# Nanobody variants against a SAP domain-containing protein

The target was the SAP domain-containing protein of Clostridium thermobutyricum.

Target sequence: MEQLIVRENNIRDLLDELNKYKGIVPTGDKQDLKNERAKLNKLNKSVKVLEQAEIKKIKDKYIDIYEKVKEVKAPIENLIFNIEEKEKKEKVDKIQKYIRENYESIEHRITIQLDYLKSAMSMKKIKEYIDLQVKNIKEREEKLSHIYQTDLRITGDIEKLNLLKEFLVNNNIKFKDFGMKEIEE

Starting nanobody sequence: QVQLQESGGGLVQAGGSLRLSCAASGRVSSIYSMGWYRQAPGKERELVATISSSGSTDYADSVRGRFTIARDNAKNTVYLQMNSLNPEDTAVYYCNAVGRYSGSGVRLAYWGQGTQVTVSS

Backbone model:
């Protein structure tokens, strides 16, 4: 096989030359066959380099348009972002006002979700969620006001146990002492 | 304004231990508290532990004595050390932060994406 040189304008000629070998059984010793394979491998590499250069040329043809579109879009995206951030801040101010006017004493216990700040979420709905949160807080406080009783077995040295009893008395915690007993270590 | 990233979940045998981490980024100076919630299949999300910016901790009764929450202020990271795990602890664990929205006093809840913890018997 002759040495074939790949150029942009000779692809058809290369195909025509390679087609001359179609259906021909290769001949030669092992080294002759390896040399022919090496020439074909080199041709493939040369074709790939040309292919990649043409792909790059095509991509470069359009890159300026894509870059210009990005440049024109950037200030538009920035303005939309700023408008949306202003709208979120306005909504947060309305929420803060509602909480302070209606729930000032528990303002620090009320949290809102990030989803409330989306433009689709109405202030009416946000107020409903806040009201429900407050209702749940008040219901839990009512439950926790109940008095509870439990039984404890406590082991320690007698001086510390007496200090514990003093703490219970001083804090108005009722207890029943079933007696102390000395236990083995 | 605040982003939360959990890590450390996985599969563990009953009686074992696991340590969850949650790193906060963004406006971290606005955070009042961080914590962990969990949600088992078919159940509502429940509080597990919280830690305030001052270091005050609170725990659900079901985990008190077994779980420890700690905070690394330099890394803006909260940790949940889970010891003596049992199958009832199996859930998706969510990192939570409560913080101030920029320029206001309104408290906003932030959530991580969740990390699975599975405790096999």
């Amino acid at each position: 096989m002759e040495q074939l040189i790949v150029r942009e304008n000779n692809i058809r000629d290369l195909l025509d030359e390679l087609n001359k070998y179609k259906g021909i059984v290769p001949t030669g010793d092992k080294q002759d066959l390896k040399n022919e394979r090496a020439k074909l491998n080199k041709l493939n590499k040369s074709v790939k380099v040309l292919e990649q250069a043409e792909i790059k040329k095509i991509k470069d043809k359009y890159i300026d348009i894509y870059e210009k579109v990005k440049e024109v879009k950037a200030p538009i995206e920035n303005l939309i972002f700023n408008i949306e951030e202003k709208e979120k801040k306005e909504k947060v101010d309305k929420i803060q006002k509602y909480i302070r006017e209606n729930y000032e004493s528990i303002e620090h216990r009320i949290t809102i979700q990030l989803d409330y700040l989306k433009s689709a979420m109405s202030m009416k709905k946000i107020k409903e969620y806040i009201d429900l949160q407050v209702k749940n807080i008040k219901e839990r406080e009512e439950k926790l006001s109940h008095i509870y009783q439990t039984d404890l077995r406590i082991t320690g040295d007698i001086e510390k146990l007496n200090l514990l009893k003093e703490f219970l008395v001083n804090n108005n915690i009722k207890f029943k002492d079933f007696g102390m007993k000395e236990i083995e270590e | 304004q605040v982003q939360l990233q959990e890590s450390g979940g996985g599969l563990v045998q009953a009686g074992g231990s696991l340590r969850l981490s949650c790193a906060a980024s963004g406006r971290v100076s606005s955070i009042y508290s961080m914590g962990w919630y969990r949600q088992a299949p078919g159940k509502e999300r429940e509080l597990v532990a919280t830690i305030s910016s001052s270091g005050s901790t609170d725990y659900a009764d079901s985990v008190r004595g077994r779980f420890t929450i700690a905070r690394d202020n330099a890394k803006n990271t909260v940790y949940l050390q889970m010891n003596s795990l049992n199958p009832e602890d199996t859930a998706v664990y969510y990192c939570n932060a409560v913080g101030r929205y920029s320029g206001s006093g309104v408290r906003l809840a932030y959530w991580g994406q969740g990390t699975q913890v599975t405790v096999s018997s």

Every structure and binding outcome described here was computed, and none came from measurement.

## CDR3 along the target's helix and loop

The first variant put tryptophan in place of Tyr101 and glutamate in place of Arg107 in the binder's CDR3 (numbered sequentially along the chain), and the modelled interaction got much weaker. Tyr101 had rested against target Val92 and Leu117, while Arg107 had lain against target His108 and hydrogen-bonded to the backbones of His108 and Ile112. The variant could not be placed reliably, leaving the effects of the larger ring and the reversed charge unresolved.

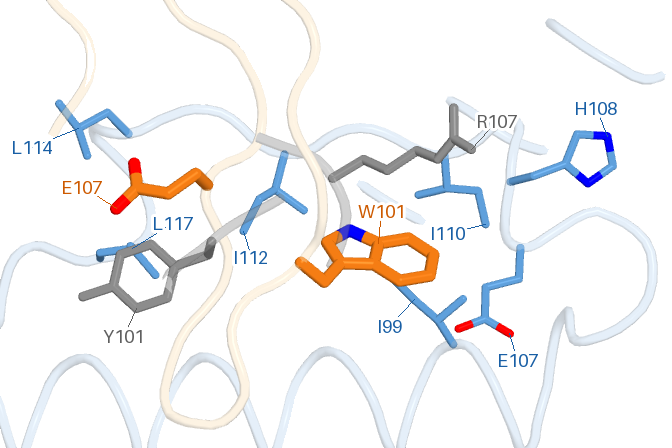
Binder Trp101 and Glu107 laid onto the earlier pose near target His108, Ile112 and Leu117, with old side chains gray, new ones orange and target residues blue. Each close-up shows one of several predicted models, with close polar atoms joined by dashes; the description keeps to bonds found in a majority of the models.

Phenylalanine in place of Tyr101, with alanine in place of Leu108, was predicted to be very harmful. Binder Leu108 had covered target Ile112, Gln113 and Leu114, a largely hydrophobic patch that a methyl group would probably leave exposed. No dependable complex emerged, and the loss of the tyrosine hydroxyl may also have mattered.

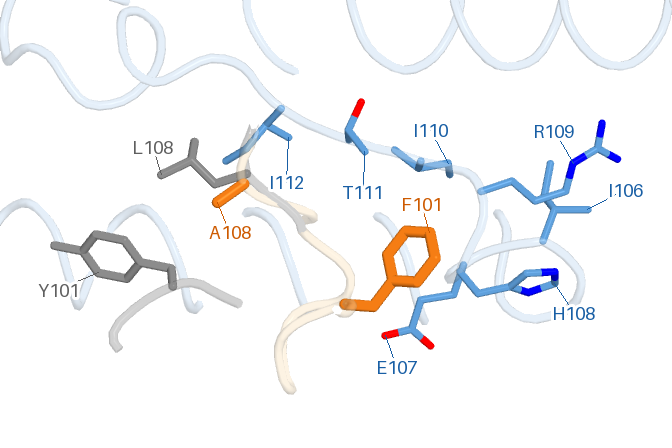
Binder Phe101 and Ala108 laid onto the earlier pose, with target residues Ile106 to Ile112.

With leucine in place of Tyr101 and glutamate in place of Arg107, the modelled interaction again became far weaker, and its geometry was uncertain. Leucine offered target Val92 and Leu117 a nonpolar surface without a ring. The charge reversal beside target His108, shared with the first variant, was a possible common cause.

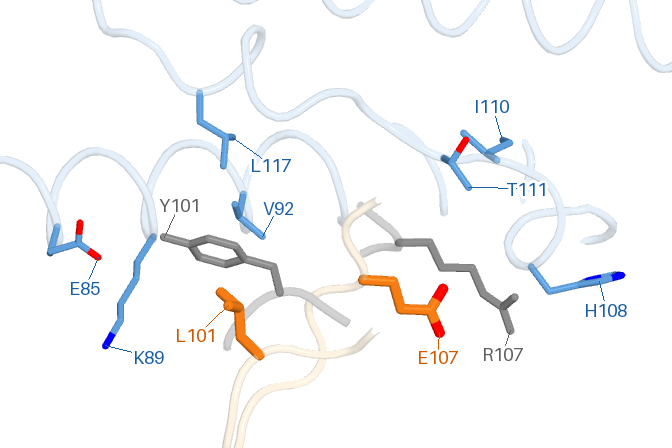
Binder Leu101 and Glu107 overlaid on the earlier pose, with target Val92, His108 and Leu117.

Asparagine in place of Val98 and valine in place of Ser104 were together predicted to be strongly harmful. Binder Val98 had sat against target Thr111, whereas Ser104 had only grazed target Val92 and Gln96. Without a credible pose, a lost nonpolar contact could not be distinguished from a poor fit of the branched valine.

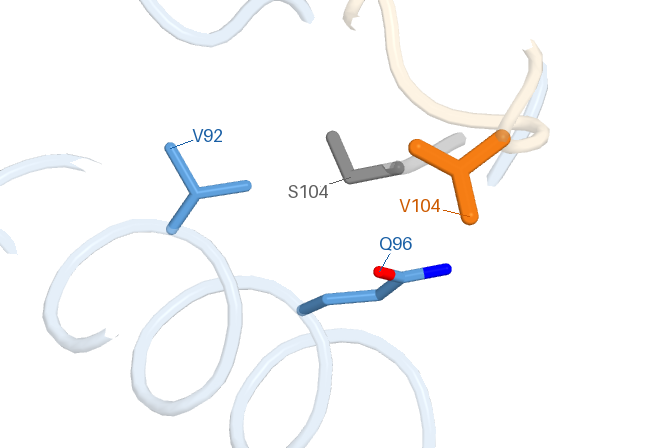
Valine in place of binder Ser104, beside target Val92 and Gln96.

Isoleucine in place of Val98 and methionine in place of Ser104 were together predicted to be helpful. The long, flexible Met104 lay across Lys89, Val92 and Asp93 on the target helix, and binder Tyr101 gained contact with target Lys88. Ile98 only brushed target Thr111, so the new packing was on the helix, although neither mutation was tried alone. Both were carried forward in the best design so far.

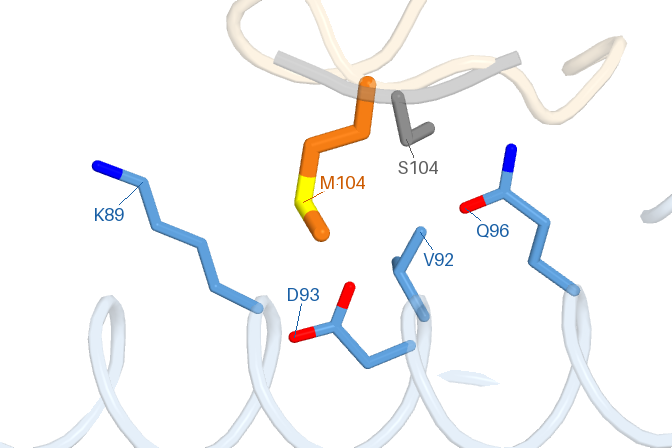
Methionine in place of binder Ser104, with target Lys89, Val92, Asp93 and Gln96.

## The target's Ile112 patch and neighbouring helix

Tyrosine in place of Leu108, combined with valine in place of Ala109, made the modelled interaction much weaker. Leu108 had fitted against target Ile112 to Leu114, and the backbone of Ala109 had hydrogen-bonded to that of Ile112. Extra bulk may have disturbed this close pairing, but the prediction was too uncertain to show it.

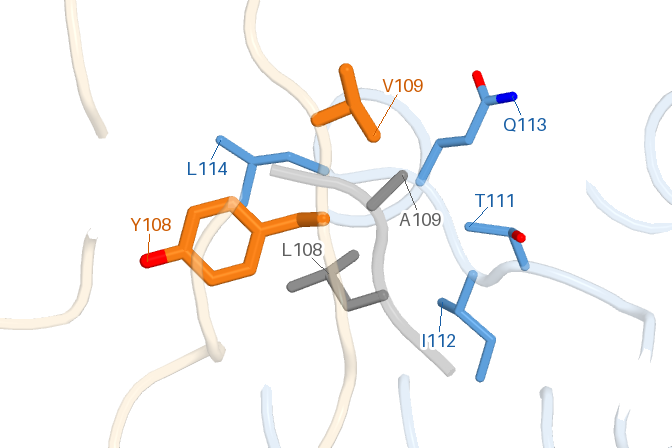
Binder Tyr108 and Val109 beside target Thr111, Ile112, Gln113 and Leu114.

A variant with asparagine in place of Arg107 and isoleucine in place of Leu108 had a weaker modelled interaction. The short Asn107 lost the hydrogen bonds to target His108 and Ile112, while Ile108 reached target Ile112 and Leu114 but not Gln113. The binder shifted, and its Tyr101 and Met104 left target Val92 for Lys88, suggesting that the lost bonds had helped hold CDR3 in register.

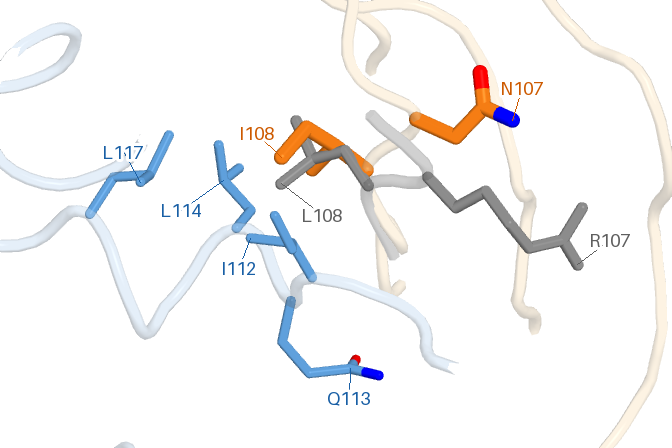
Binder Asn107 and Ile108 near target Ile112, Gln113 and Leu114, with the old binder laid onto the new pose.

Threonine in place of Ser102 plus serine in place of Gly105 was predicted to be harmful. Ser105 gained hydrogen bonds to target Gln96 and Arg100, and binder Leu108 reached target Leu117. However, Thr102 lost the serine's faint contacts with target Glu85 and Lys89, and binder Tyr101 left target Lys88. The added bonds apparently did not compensate.

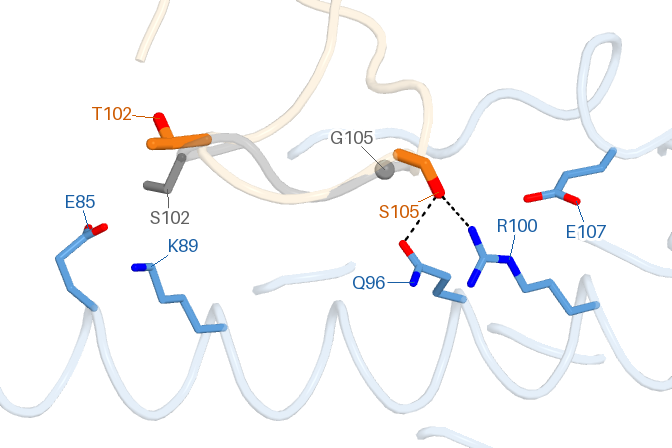
Binder Thr102 and Ser105, with target Glu85, Lys89, Gln96 and Arg100.

The next variant carried methionine in place of Ile98 and glycine in place of Leu108, and the modelled interaction got far weaker. Ile98 had made little contact with target Thr111, but glycine removed the whole side chain facing target Ile112 to Leu114. Lost packing and a looser backbone were plausible causes, though no trustworthy pose was found.

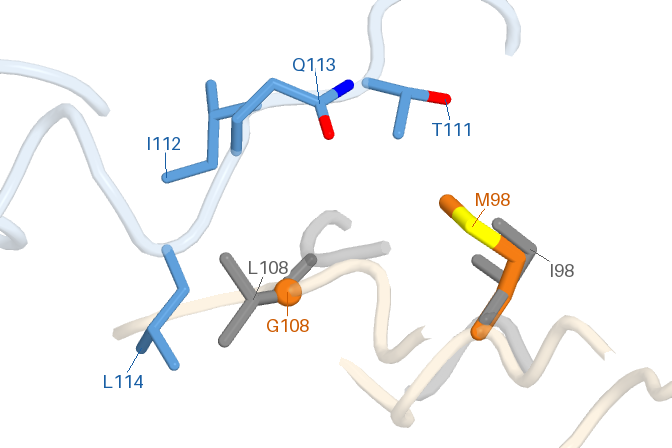
Binder Met98 and Gly108 laid onto the earlier pose, with target Thr111 to Leu114.

With arginine in place of Gly105 and valine in place of Leu108, the modelled interaction got stronger. The compact Val108 kept target Ile112 and Leu114 and gave up Gln113. Binder Tyr101 and Tyr110 now also met Leu114, perhaps because valine left room, and binder Gln1 hydrogen-bonded to target Glu85. Where glycine had skimmed target Gln96, Arg105 sat near the like charge of target Arg100, which did not explain the gain. Both mutations entered the best design so far.

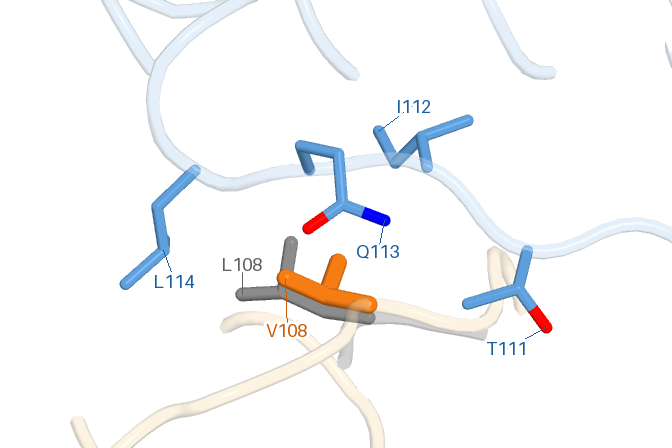
Valine in place of binder Leu108, with target Thr111, Ile112, Gln113 and Leu114.

## Around target His108 and Lys89

Isoleucine in place of Arg107, with leucine in place of Val108, was predicted to be severely harmful. No reliable arrangement of the chains was obtained. Because binder Leu108 had been tolerated earlier, suspicion fell on exchanging the long arginine beside target His108 for a short, branched hydrophobe.

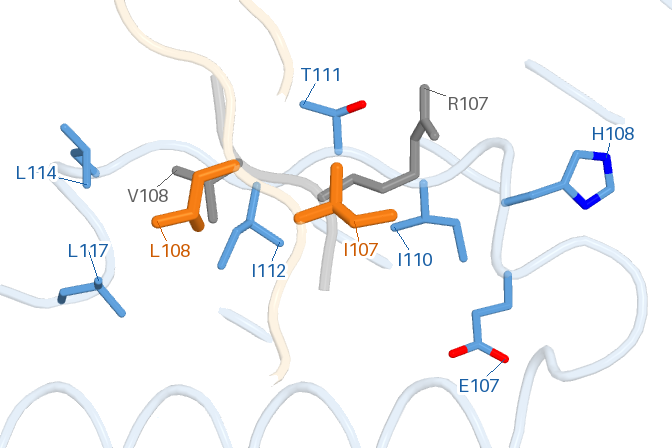
Binder Ile107 and Leu108 overlaid on the earlier pose, with target His108, Ile112 and Leu114.

Glutamine in place of Arg107 and leucine in place of Ala109 left the modelled interaction much weaker. Both positions kept their hydrogen bonds to the target backbone, and Leu109 added contacts with target Thr111 and Gln113. Gln107 leaned on target Thr111 instead of His108, and binder Tyr101 lost contact with target Lys89. These modest changes did not readily explain so large a decline.

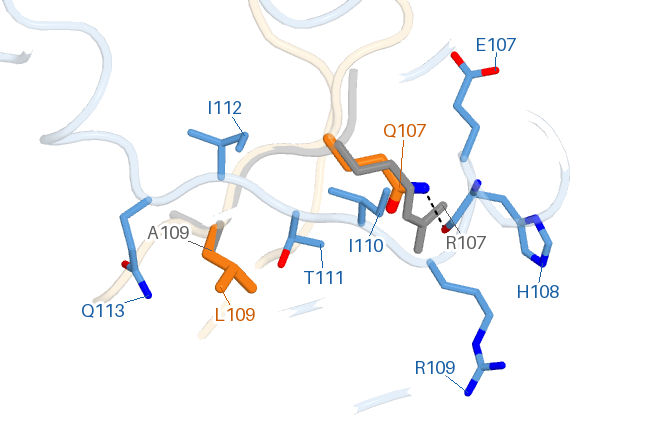
Binder Gln107 and Leu109 along target residues Glu107 to Gln113.

Putting phenylalanine in place of Tyr101 and serine in place of Arg107 was predicted to be very harmful. In the best design so far, Tyr101 hydrogen-bonded to target Glu85 and lay among Lys88, Lys89, Val92, Leu114 and Leu117. Phenylalanine lacked the hydroxyl for that bond, and serine was probably too short to cover target His108, but the variant's contacts could not be established.

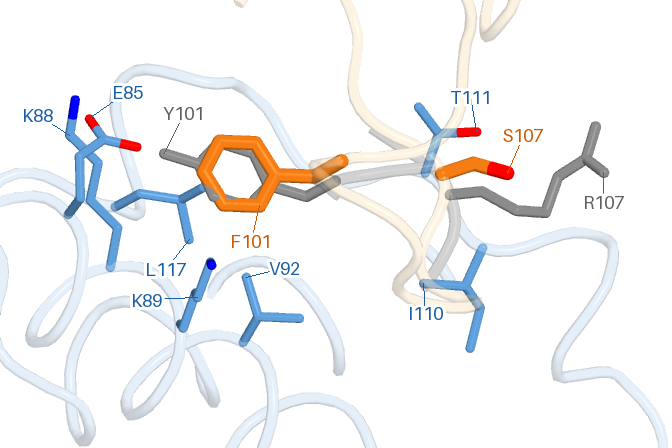
Binder Phe101 and Ser107, with target Glu85, Lys88, Val92 and Thr111.

Glutamate in place of Ile98 and arginine in place of Met104 were predicted to be harmless, leaving the modelled interaction about unchanged. Glu98 turned a marginal contact with target Thr111 into packing and a hydrogen bond. Arg104 preserved methionine's contacts with target Lys89 and Val92 and added a salt bridge to Asp93. Binder Arg105 gained a backbone hydrogen bond to target Gln96, while Tyr101 lost target Lys89. The cost of stripping water from charged groups may have offset the new bonds, and neither mutation was kept.

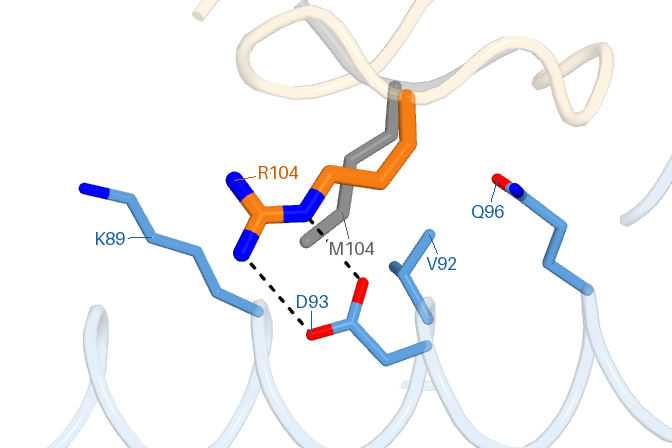
Arginine in place of binder Met104, with target Lys89, Val92, Asp93 and Gln96.

With glutamine in place of Tyr101 and alanine in place of Met104, the modelled interaction became far weaker. The aromatic ring and the long methionine had both covered target Lys89 and Val92. Removing them presumably took away much of the packing against this helix, and the binder had no well-defined position.

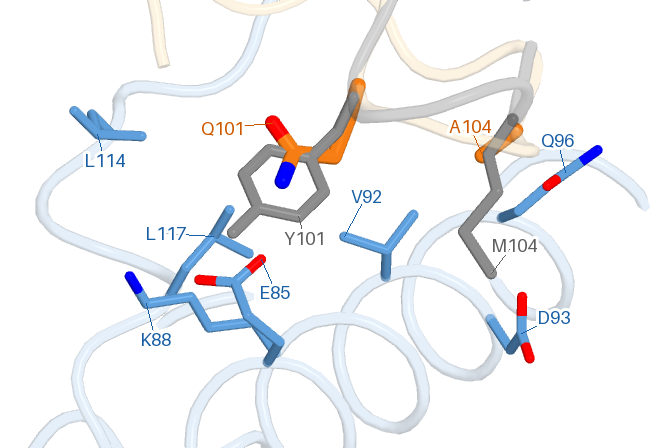
Binder Gln101 and Ala104, with target Glu85, Lys88, Val92 and Leu117.

Glutamate in place of Ser102, paired with tyrosine in place of Arg105, was predicted to be harmful. Ser102 had rested against target Lys89, and Glu102 added a salt bridge there but also approached the negative charge of target Glu85. Tyr105 removed the like-charge pairing with target Arg100 yet scarcely reached it or Gln96. Binder Gln1 lost its bond to Glu85 and Tyr101 its contact with Lys89, losses that may have outweighed the bridge.

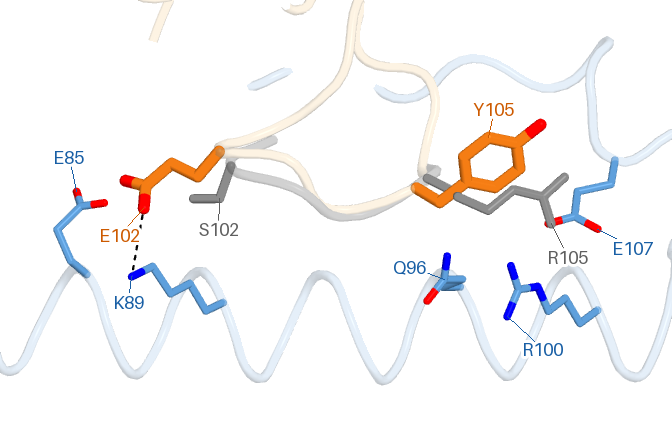
Binder Glu102 and Tyr105, with target Glu85, Lys89, Gln96 and Arg100.

## The target's loop at Thr111

Tyrosine in place of Ile98 and glutamate in place of Arg107 made the modelled interaction much weaker. As with every variant carrying binder Glu107, the complex could not be modelled with confidence. Losing the arginine beside target His108 was a likely contributor, although a bulky ring near target Thr111 could also have interfered.

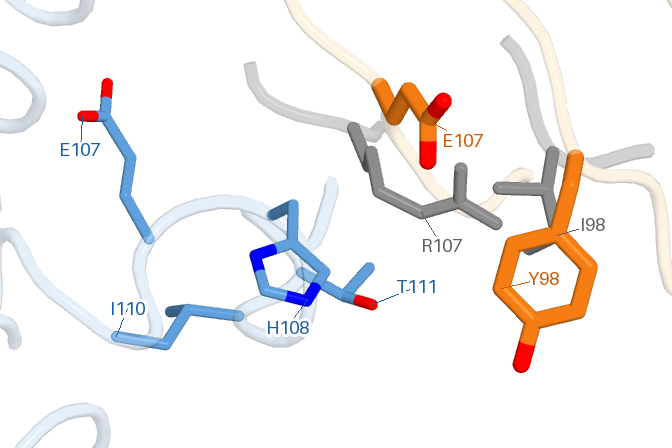
Binder Tyr98 and Glu107, with target His108, Ile110 and Thr111.

Glycine in place of Ser30, in CDR1, and aspartate in place of Ala109 made the modelled interaction stronger. Asp109 retained the backbone bond to target Ile112, and it nestled against and hydrogen-bonded to target Thr111 and Gln113, whose polar groups suit a carboxylate. Binder Ile98 and Arg107 also settled against Thr111, while Arg105 was no longer near target Arg100 and Tyr101 lost target Lys89. Binder position 30 had no consistent contact before or after, though an indirect contribution could not be excluded. Both mutations were kept.

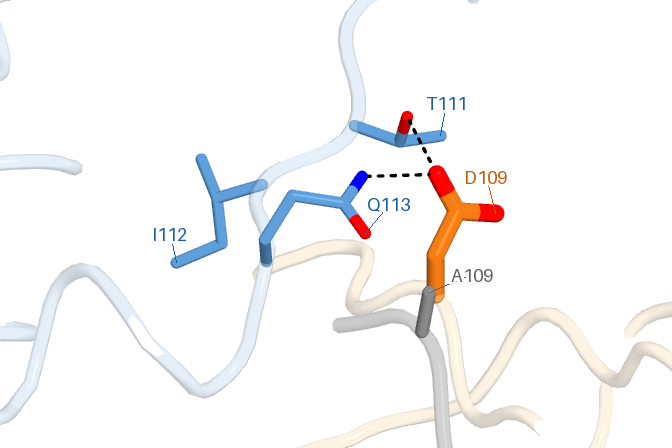
Aspartate in place of binder Ala109, with target Thr111, Ile112 and Gln113.

## The whole interface

The best design overall carried Gly30, Ile98, Met104, Arg105, Val108 and Asp109. Its modelled interaction was much stronger than that of the starting nanobody, and its interface was predicted with moderate confidence.

Final nanobody sequence: QVQLQESGGGLVQAGGSLRLSCAASGRVSGIYSMGWYRQAPGKERELVATISSSGSTDYADSVRGRFTIARDNAKNTVYLQMNSLNPEDTAVYYCNAIGRYSGMRVRVDYWGQGTQVTVSS

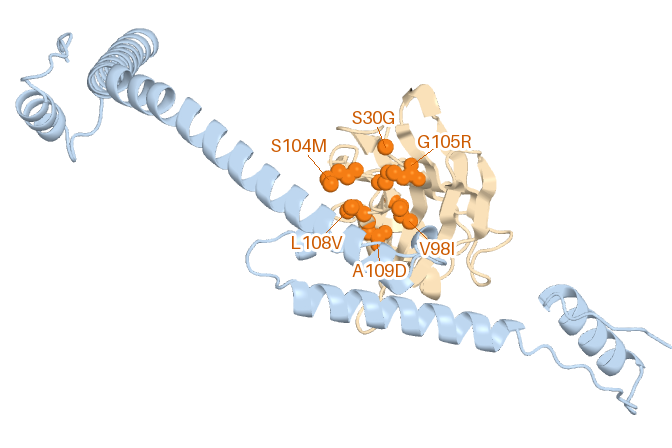
The whole final complex, with the target pale blue, the binder pale orange and side chains that differ from the start as orange spheres.

The predictions favoured a CDR3 that paired its backbone with target Ile112, through binder positions 107 and 109, while covering the hydrophobic surface at target Val92, Ile112, Leu114 and Leu117. On the helical side, they favoured tyrosine at binder position 101, offering a ring for packing and a hydroxyl for target Glu85, and a long side chain such as methionine or arginine at 104. Along the loop, they favoured arginine at 107, a modest aliphatic residue such as valine or leucine at 108, and aspartate at 109 facing target Thr111 and Gln113. Binder Val106, Tyr110 and framework Trp111 also made contacts but were never varied, and positions 98 and 105 followed no clear chemical rule.

The predictions disfavoured variants that replaced binder Tyr101 or Arg107, placed a tiny or aromatic residue at 108, added hydrophobic bulk at 109, or brought an acid close to target Glu85. New hydrogen bonds or salt bridges did not reliably strengthen the modelled interaction. Because all mutations came in pairs, each single-position preference remained an inference.